Biochemist: How does a binder cover a helical surface where greasy side chains sit among polar and charged ones, which are costly to bury without partners? Our target is a DUF6586 family protein from Saccharospirillum.

Target: MNRRGLTNALLYQARLMLTLAEQEAVPAQRQACASSFEVLAHRAWLAAQCEAAESYGVSLAPETPLSELLDAWRERRPDAWELNAVQAGLGQSGHWMQQLHRYLTHWSTGVIPEGVKKADPNRIALVSDDNQEPTNHYRRILNELQQWVDDVRAQGDHS

Starting 64-residue minibinder: GLREALSGLSEEQWRDLQEILRRNPRARAIVEVYVKDFNLKNEEIRKILLIFALGLIDLYRAAQ

The predicted pose of the binder on its target:
Amino acid sequence: MNRRGLTNALLYQARLMLTLAEQEAVPAQRQACASSFEVLAHRAWLAAQCEAAESYGVSLAPETPLSELLDAWRERRPDAWELNAVQAGLGQSGHWMQQLHRYLTHWSTGVIPEGVKKADPNRIALVSDDNQEPTNHYRRILNELQQWVDDVRAQGDHS
Amino acid sequence: GLREALSGLSEEQWRDLQEILRRNPRARAIVEVYVKDFNLKNEEIRKILLIFALGLIDLYRAAQ
């Protein structure tokens, strides 16, 4: 699957999971879909960055960690606007890129995000009311991600 | 089982996933929903589970 196809597949799968989370009445299944959205959206974001980097002659695996990806871009094109946008987003409190990065971080450490019920980790996923971001928040992140991907592609498509 | 559904993982990736699931009850519960409540004969669902698992592994390794 080519770079654009991978990004598209990850965005589609993220959108599918968000749609299912919005519709699912069973709390455990709703939580699974919402959590999957968080991970898939982050992977789509990295895949889109790898897609953009290829236009600069930087060939990276789609699972390349963000720090390695940014270092490779900086080495080849330190002034790329795509790189500047990611660095600016990660530095801005409340930015959707920072929120995507934070979601994936909480999955790696087992740290319960602020706003979830603490002191009972054995019940977290089975008590969905304590762990669920509002789906309209996820929908805003997905829309921002899709728009950024469209912007990145529009730049590459113009000579 | 789960290993078969995630046959795309290397042995090292599988070992990291097992440690993640041991340490992270939320991740473990989500994976259990996939195994018990979703139809893993559906190829799309299996691909999503694999991508979710790879995402967890990548984050775990970055945090080490």
């Amino acid at each position: 699957m080519n770079r654009r196809g991978l990004t598209n597949a990850l965005l589609y799968q993220a959108r599918l999971m968000l749609t299912l989370a919005e519709q699912e009445a069973v709390p455990a299944q709703r939580q699974a879909c919402a959590s999957s959205f968080e991970v898939l959206a982050h992977r789509a974001w990295l895949a889109a960055q790898c897609e953009a980097a290829e236009s600069y002659g930087v060939s990276l695996a789609p699972e390349t960690p963000l720090s390695e990806l940014l270092d490779a871009w900086r080495e080849r094109r330190p002034d790329a606007w795509e790189l500047n946008a990611v660095q600016a987003g990660l530095g801005q409190s409340g930015h959707w890129m920072q929120q995507l990065h934070r979601y994936l971080t909480h999955w790696s450490t087992g740290v319960i995000p602020e706003g979830v019920k603490k002191a009972d980790p054995n019940r977290i996923a089975l008590v969905s009311d304590d762990n669920q971001e509002p789906t309209n928040h996820y929908r805003r992140i997905l829309n921002e991600l899709q728009q950024w991907v469209d912007d990145v592609r529009a730049q590459g498509d113009h000579s | 089982g789960l290993r078969e559904a995630l046959s795309g993982l290397s042995e090292e990736q599988w070992r990291d996933l097992q440690e993640i699931l041991r340490r992270n009850p939320r991740a473990r519960a989500i994976v259990e929903v996939y195994v018990k409540d979703f139809n893993l004969k559906n190829e799309e669902i299996r691909k999503i589970l694999l991508i979710f698992a790879l995402g967890l592994i990548d984050l775990y390794r970055a945090a080490q």

Structural biologist: All structures and binding effects here are computed, not measured. Replacements are always in the binder, and the residues they touch are the target's.

Biochemist: Ile30, in helix 3, touches target Gln31, Ala32, Ser35 and Trp107; Leu59, in helix 4, touches Leu104 and Ser108. Does Ile30 to Thr with Leu59 to Phe improve binding?

Structural biologist: Yes, predicted binding improves greatly, and this becomes the working design. Thr30 keeps only Ala32, while Phe59 meets Val39, His42, Leu104 and Trp107. Binder Arg26 gains bonds to Ser35 and Glu38. The ring probably fills its patch better, though either replacement may contribute.

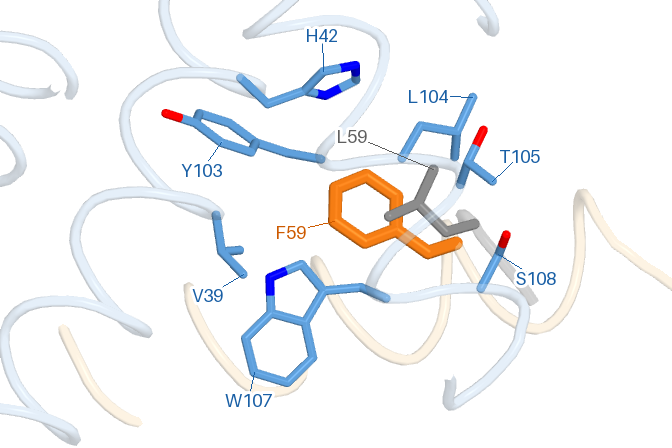
Leu59 to Phe (old side chain gray, new orange), with target residues including Val39, His42, Leu104 and Trp107 in blue. In every panel, a dashed line is a polar contact in that particular model; only those that persist from model to model count as bonds in the text.

Biochemist: Ala27 grazes Trp107, and Phe52 rests against Ser35, Ser36, Val39 and Trp107. Is Ala27 to Val with Phe52 to Asp predicted to bind more strongly?

Structural biologist: No, it is predicted to bind far more weakly. No reliable complex emerges, but burying a charge in place of a ring is a plausible cause.

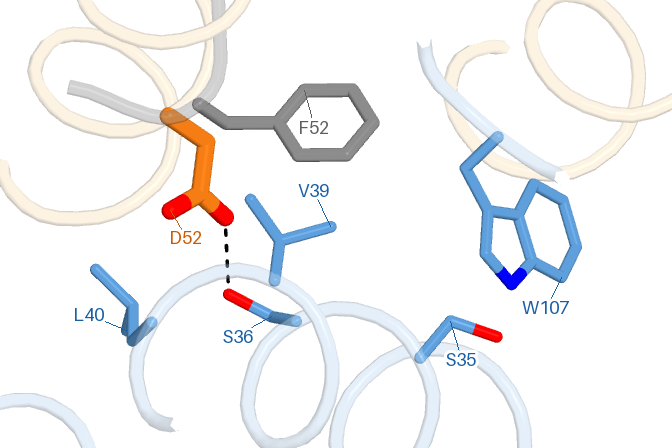
Phe52 to Asp, beside target Ser36, Val39 and Trp107.

Biochemist: Loop residue Asn24 touches Gly110, and Asp37 touches Gln29. Should Asn24 to Tyr with Asp37 to Leu keep, gain or lose binding?

Structural biologist: It is expected to lose binding. Both contacts persist, while binder Phe59 loses Val39, so the replacements may shift the fit elsewhere.

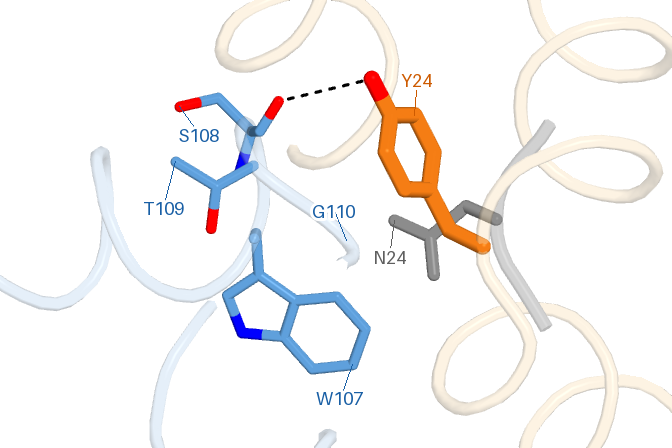
Asn24 to Tyr, near target Trp107 and Gly110.

Biochemist: Ser7, in a loop, has no lasting target contact; Phe59 occupies the patch around Leu104. Is Ser7 to Pro with Phe59 to Leu worth pursuing?

Structural biologist: No, modelled binding is much worse. Leu59 retains Leu104 but loses Val39, His42 and Trp107. That suggests the ring matters, although proline could also disturb the binder.

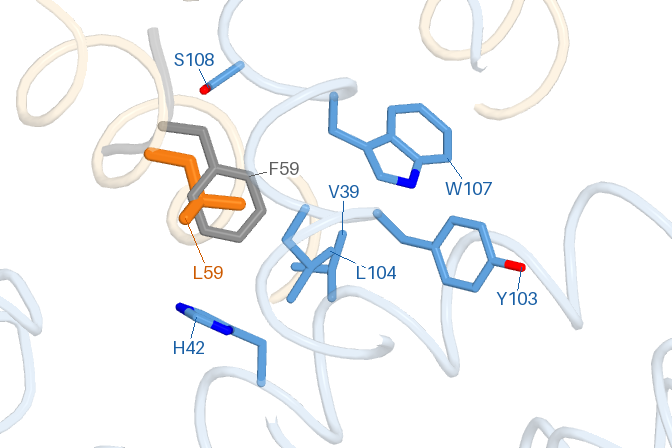
Phe59 to Leu, among target Val39, His42, Leu104 and Trp107.

Biochemist: Arg26 hydrogen-bonds to Ser35 and His106, pairs with Glu38 and lies against Trp107. Ile48 touches Gln13 and Met17. Does Arg26 to Trp with Ile48 to Gln hurt?

Structural biologist: Yes, computed binding falls sharply. Trp26 touches Trp107 and Ile112 but makes none of arginine's polar bonds, a likely cost. Gln48 keeps its neighbours, though it is less hydrophobic.

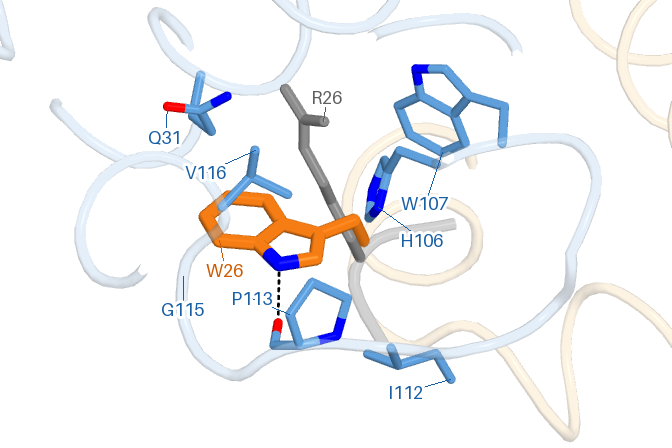
Arg26 to Trp, near target His106, Trp107 and Ile112.

Biochemist: In helix 4, Leu56 leans on Trp107 and Asp58 forms a salt bridge with Arg43. Is Leu56 to Arg with Asp58 to Glu stronger or weaker than the working design?

Structural biologist: Far weaker, as predicted. Both keep their partners, but binder Arg26 loses its polar bonds. A second positive charge beside target Trp107 may unsettle that network.

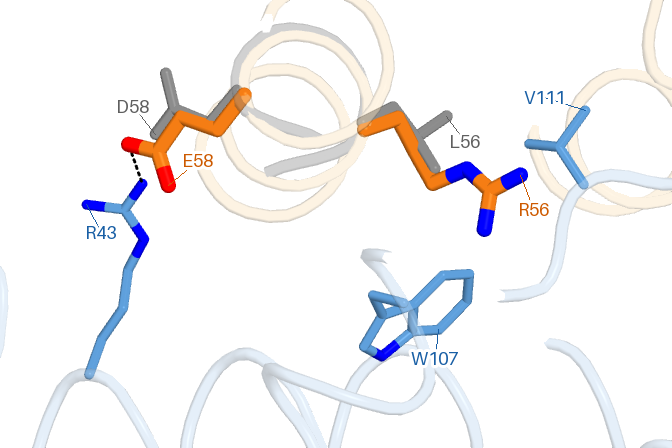
Leu56 to Arg and Asp58 to Glu near target Arg43 and Trp107, with the old binder overlaid on the new pose.

Biochemist: Asn24 touches Gly110, and Tyr34, in helix 3, hydrogen-bonds to Ser36. Does Asn24 to Val with Tyr34 to Ser make the binder stick better?

Structural biologist: No, predicted binding is much worse, with no dependable placement to inspect. Serine may be too short to replace tyrosine's bond, and valine may suit the loop poorly.

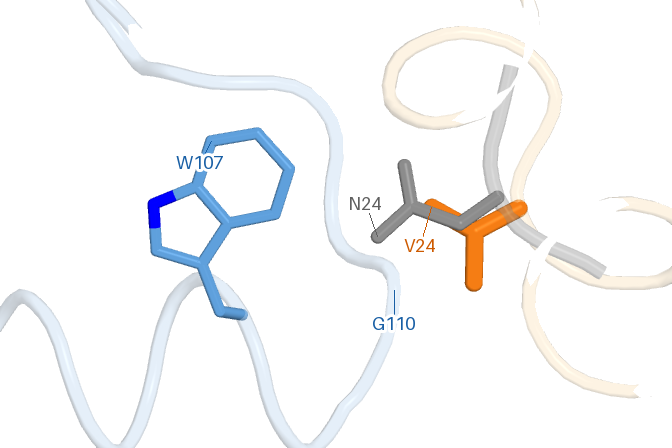
Asn24 to Val near target Trp107 and Gly110, with the variant overlaid on the earlier pose.

Biochemist: Leu56 and Phe59 both touch Trp107. Is Leu56 to Met with Phe59 to Met predicted to bind more strongly?

Structural biologist: No, the prediction is weaker binding. The methionines keep the same partners, but binder Asn24 loses Gly110 and binder Ile51 loses Leu10. Flexible chains perhaps seat the helix less firmly.

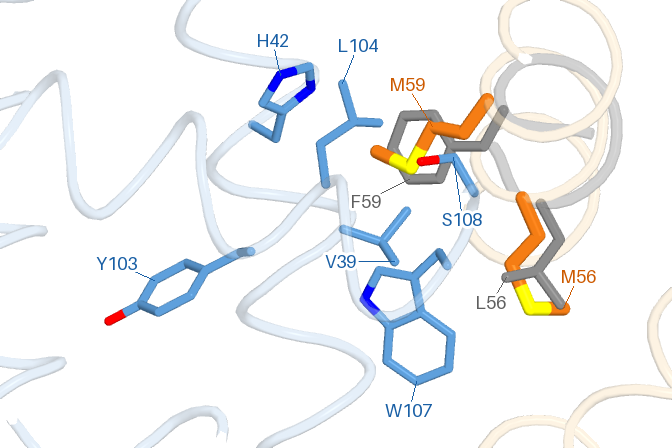
Leu56 to Met and Phe59 to Met, beside target Val39, Leu104 and Trp107.

Biochemist: Ala27 brushes Trp107, and Asp58 pairs with Arg43. What is expected of Ala27 to Pro with Asp58 to Tyr?

Structural biologist: A large predicted loss of binding. Pro27 presses against Trp107, and Tyr58 exchanges the salt bridge for Leu46 and Glu63. Proline may strain helix 3, or tyrosine may be too bulky; the contacts don't settle it.

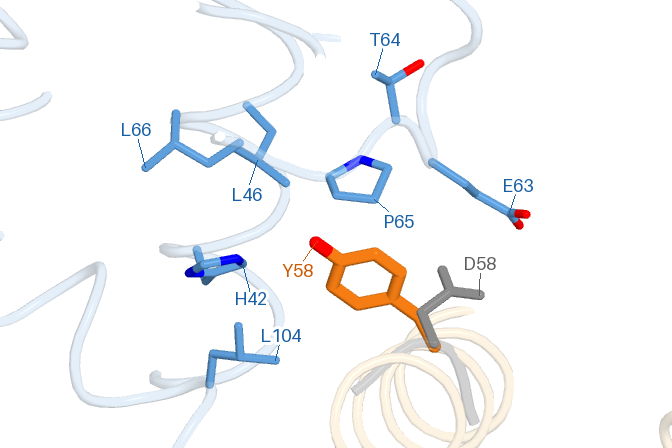
Asp58 to Tyr, near target Leu46 and Glu63.

Biochemist: Arg26 has its polar network around Glu38, and Ile48 meets Gln13 and Met17. Is Arg26 to Met with Ile48 to Met worth pursuing?

Structural biologist: No, computed binding is far worse. Met48 keeps both neighbours, while Met26 touches Gln31 and Trp107 without polar bonds. Packing alone seems a poor substitute for arginine, though position 48 again changes too.

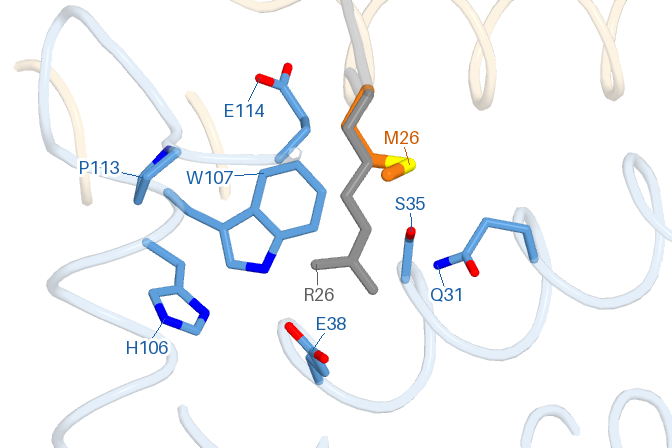
Arg26 to Met, among target Gln31, Glu38 and Trp107.

Biochemist: Lys47 skims Gln13, and Leu56 touches Trp107. Does Lys47 to Leu with Leu56 to Ile hurt?

Structural biologist: No, predicted binding is essentially unchanged, and neither is carried forward. Both contacts persist, and isoleucine presumably offers much the same greasy surface as leucine.

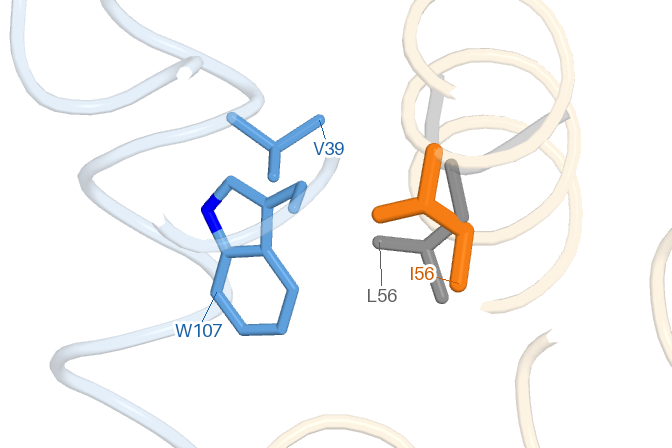
Leu56 to Ile, beside target Val39 and Trp107.

Biochemist: Arg26 bonds to Ser35, Glu38 and His106; Phe52 covers Ser35, Ser36, Val39 and Trp107. Is Arg26 to Lys with Phe52 to Ser stronger or weaker?

Structural biologist: Much weaker, as modelled. Lys26 keeps the salt bridge and Trp107 but loses both hydrogen bonds, and Ser52 scarcely reaches Ser36 and Val39. Both losses probably matter.

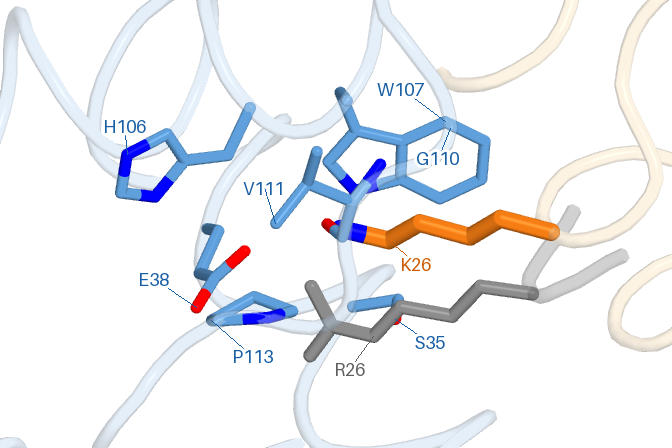
Arg26 to Lys, among target Ser35, Glu38, His106 and Trp107.

Biochemist: Asp37 touches Gln29, and Ile51, in helix 4, touches Leu10 and Leu40. Does Asp37 to His with Ile51 to Asn improve binding?

Structural biologist: Yes, predicted binding improves, and both enter the working design. His37 stays against Gln29. Asn51 gives up Leu40, keeps Leu10 and hydrogen-bonds to Gln13, which loses its bond to binder Glu44. The amide may suit this partly polar spot, but histidine could share the credit.

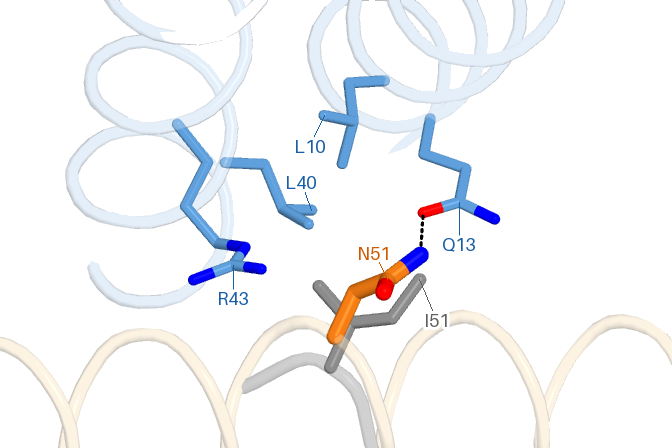
Ile51 to Asn, among target Leu10, Gln13, Leu40 and Arg43.

Biochemist: Thr30 touches Ala32, and Gly55 lightly meets Val39 and Arg43. Is Thr30 to Trp with Gly55 to Trp predicted to bind more strongly?

Structural biologist: No, modelled binding is far weaker, and the binder's position becomes uncertain. There is probably too little room for two large rings.

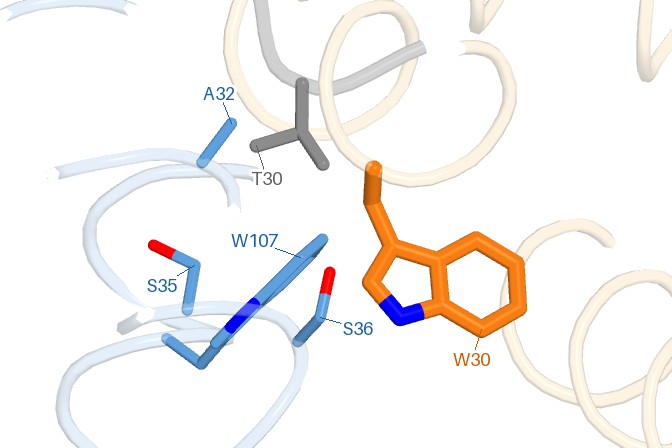
Thr30 to Trp, near target Ala32, Ser35, Ser36 and Trp107.

Biochemist: Arg23, in helix 2, has no consistent target partner, and Ala63 grazes Ser108. Should Arg23 to Asn with Ala63 to Leu keep, gain or lose binding?

Structural biologist: It is expected to keep it, so the working design stands. Leu63 reaches Leu104 and Ser108, but extra contact at the helix end apparently adds little.

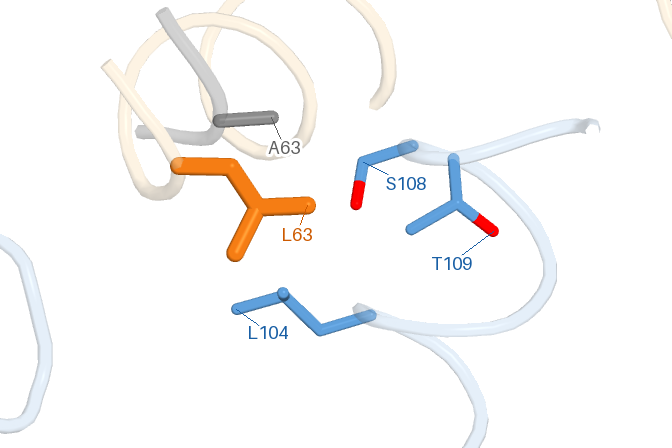
Ala63 to Leu, near target Leu104, Ser108 and Thr109.

Biochemist: Asn51 engages Leu10 and Gln13, and Leu56 touches Trp107. Is Asn51 to Leu with Leu56 to Asp worth pursuing?

Structural biologist: No, predicted binding is much worse, without a trustworthy structure. Position 51 has already accommodated isoleucine, so I mainly suspect the charge at 56.

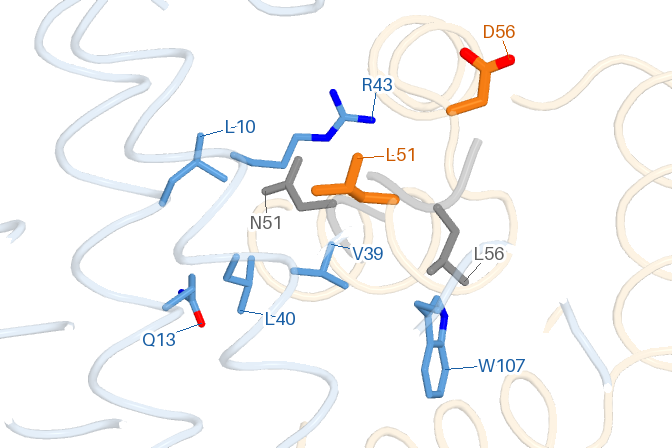
Asn51 to Leu and Leu56 to Asp, near target Leu10, Gln13 and Trp107.

Biochemist: His37 touches Gln29; Asp58 pairs with Arg43 and now touches Glu63. Does His37 to Ser with Asp58 to Leu hurt?

Structural biologist: No, computed binding is about the same, and neither is adopted. Ser37 keeps Gln29, while Leu58 lies against Glu63 and Pro65. The salt bridge seems dispensable, perhaps because new packing compensates.

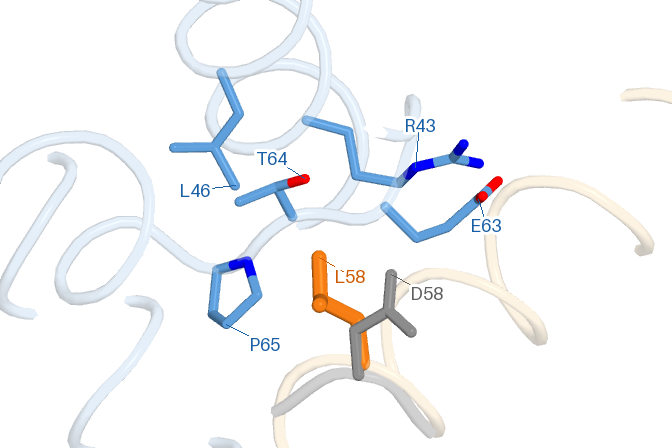
Asp58 to Leu, near target Arg43, Glu63 and Pro65.

Biochemist: Which design ranks highest overall?

Structural biologist: The one combining Ile30 to Thr, Asp37 to His, Ile51 to Asn and Leu59 to Phe. It is predicted to bind far better than the start, with a confidently modelled interface.

Final design: GLREALSGLSEEQWRDLQEILRRNPRARATVEVYVKHFNLKNEEIRKILLNFALGLIDFYRAAQ

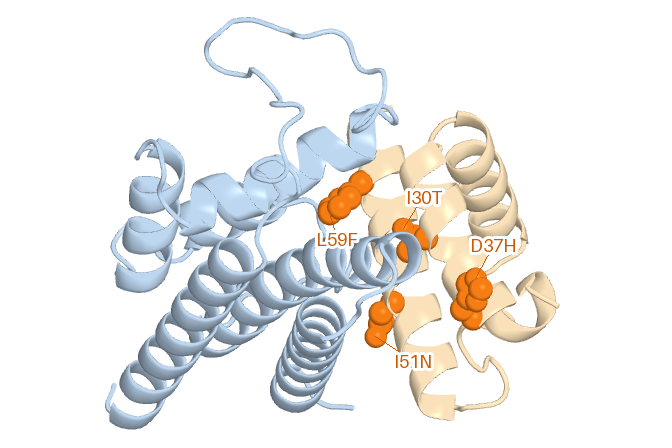
The final complex, target pale blue and binder pale orange, with side chains that differ from the start as orange spheres.

Biochemist: So what does this target want from a binder?

Structural biologist: Replacements come in pairs, so individual roles are inferred. The predictions favor helices 3 and 4 gathered around target Trp107, with aromatic Phe52 and Phe59, and leucine or isoleucine at 56. Around that core, they favor Arg26 bonding to target Ser35, Glu38 and His106, Tyr34 reaching target Ser36, Ile48 against target Met17, and Asn51 bonding to target Gln13.

Binder positions 37, 47, 58 and 63 allow some latitude. The predictions favor keeping Asn24 and small residues at 30 and 55, and avoiding charge at 52 or 56, a shortened side chain at 34 or 52, and proline at 27.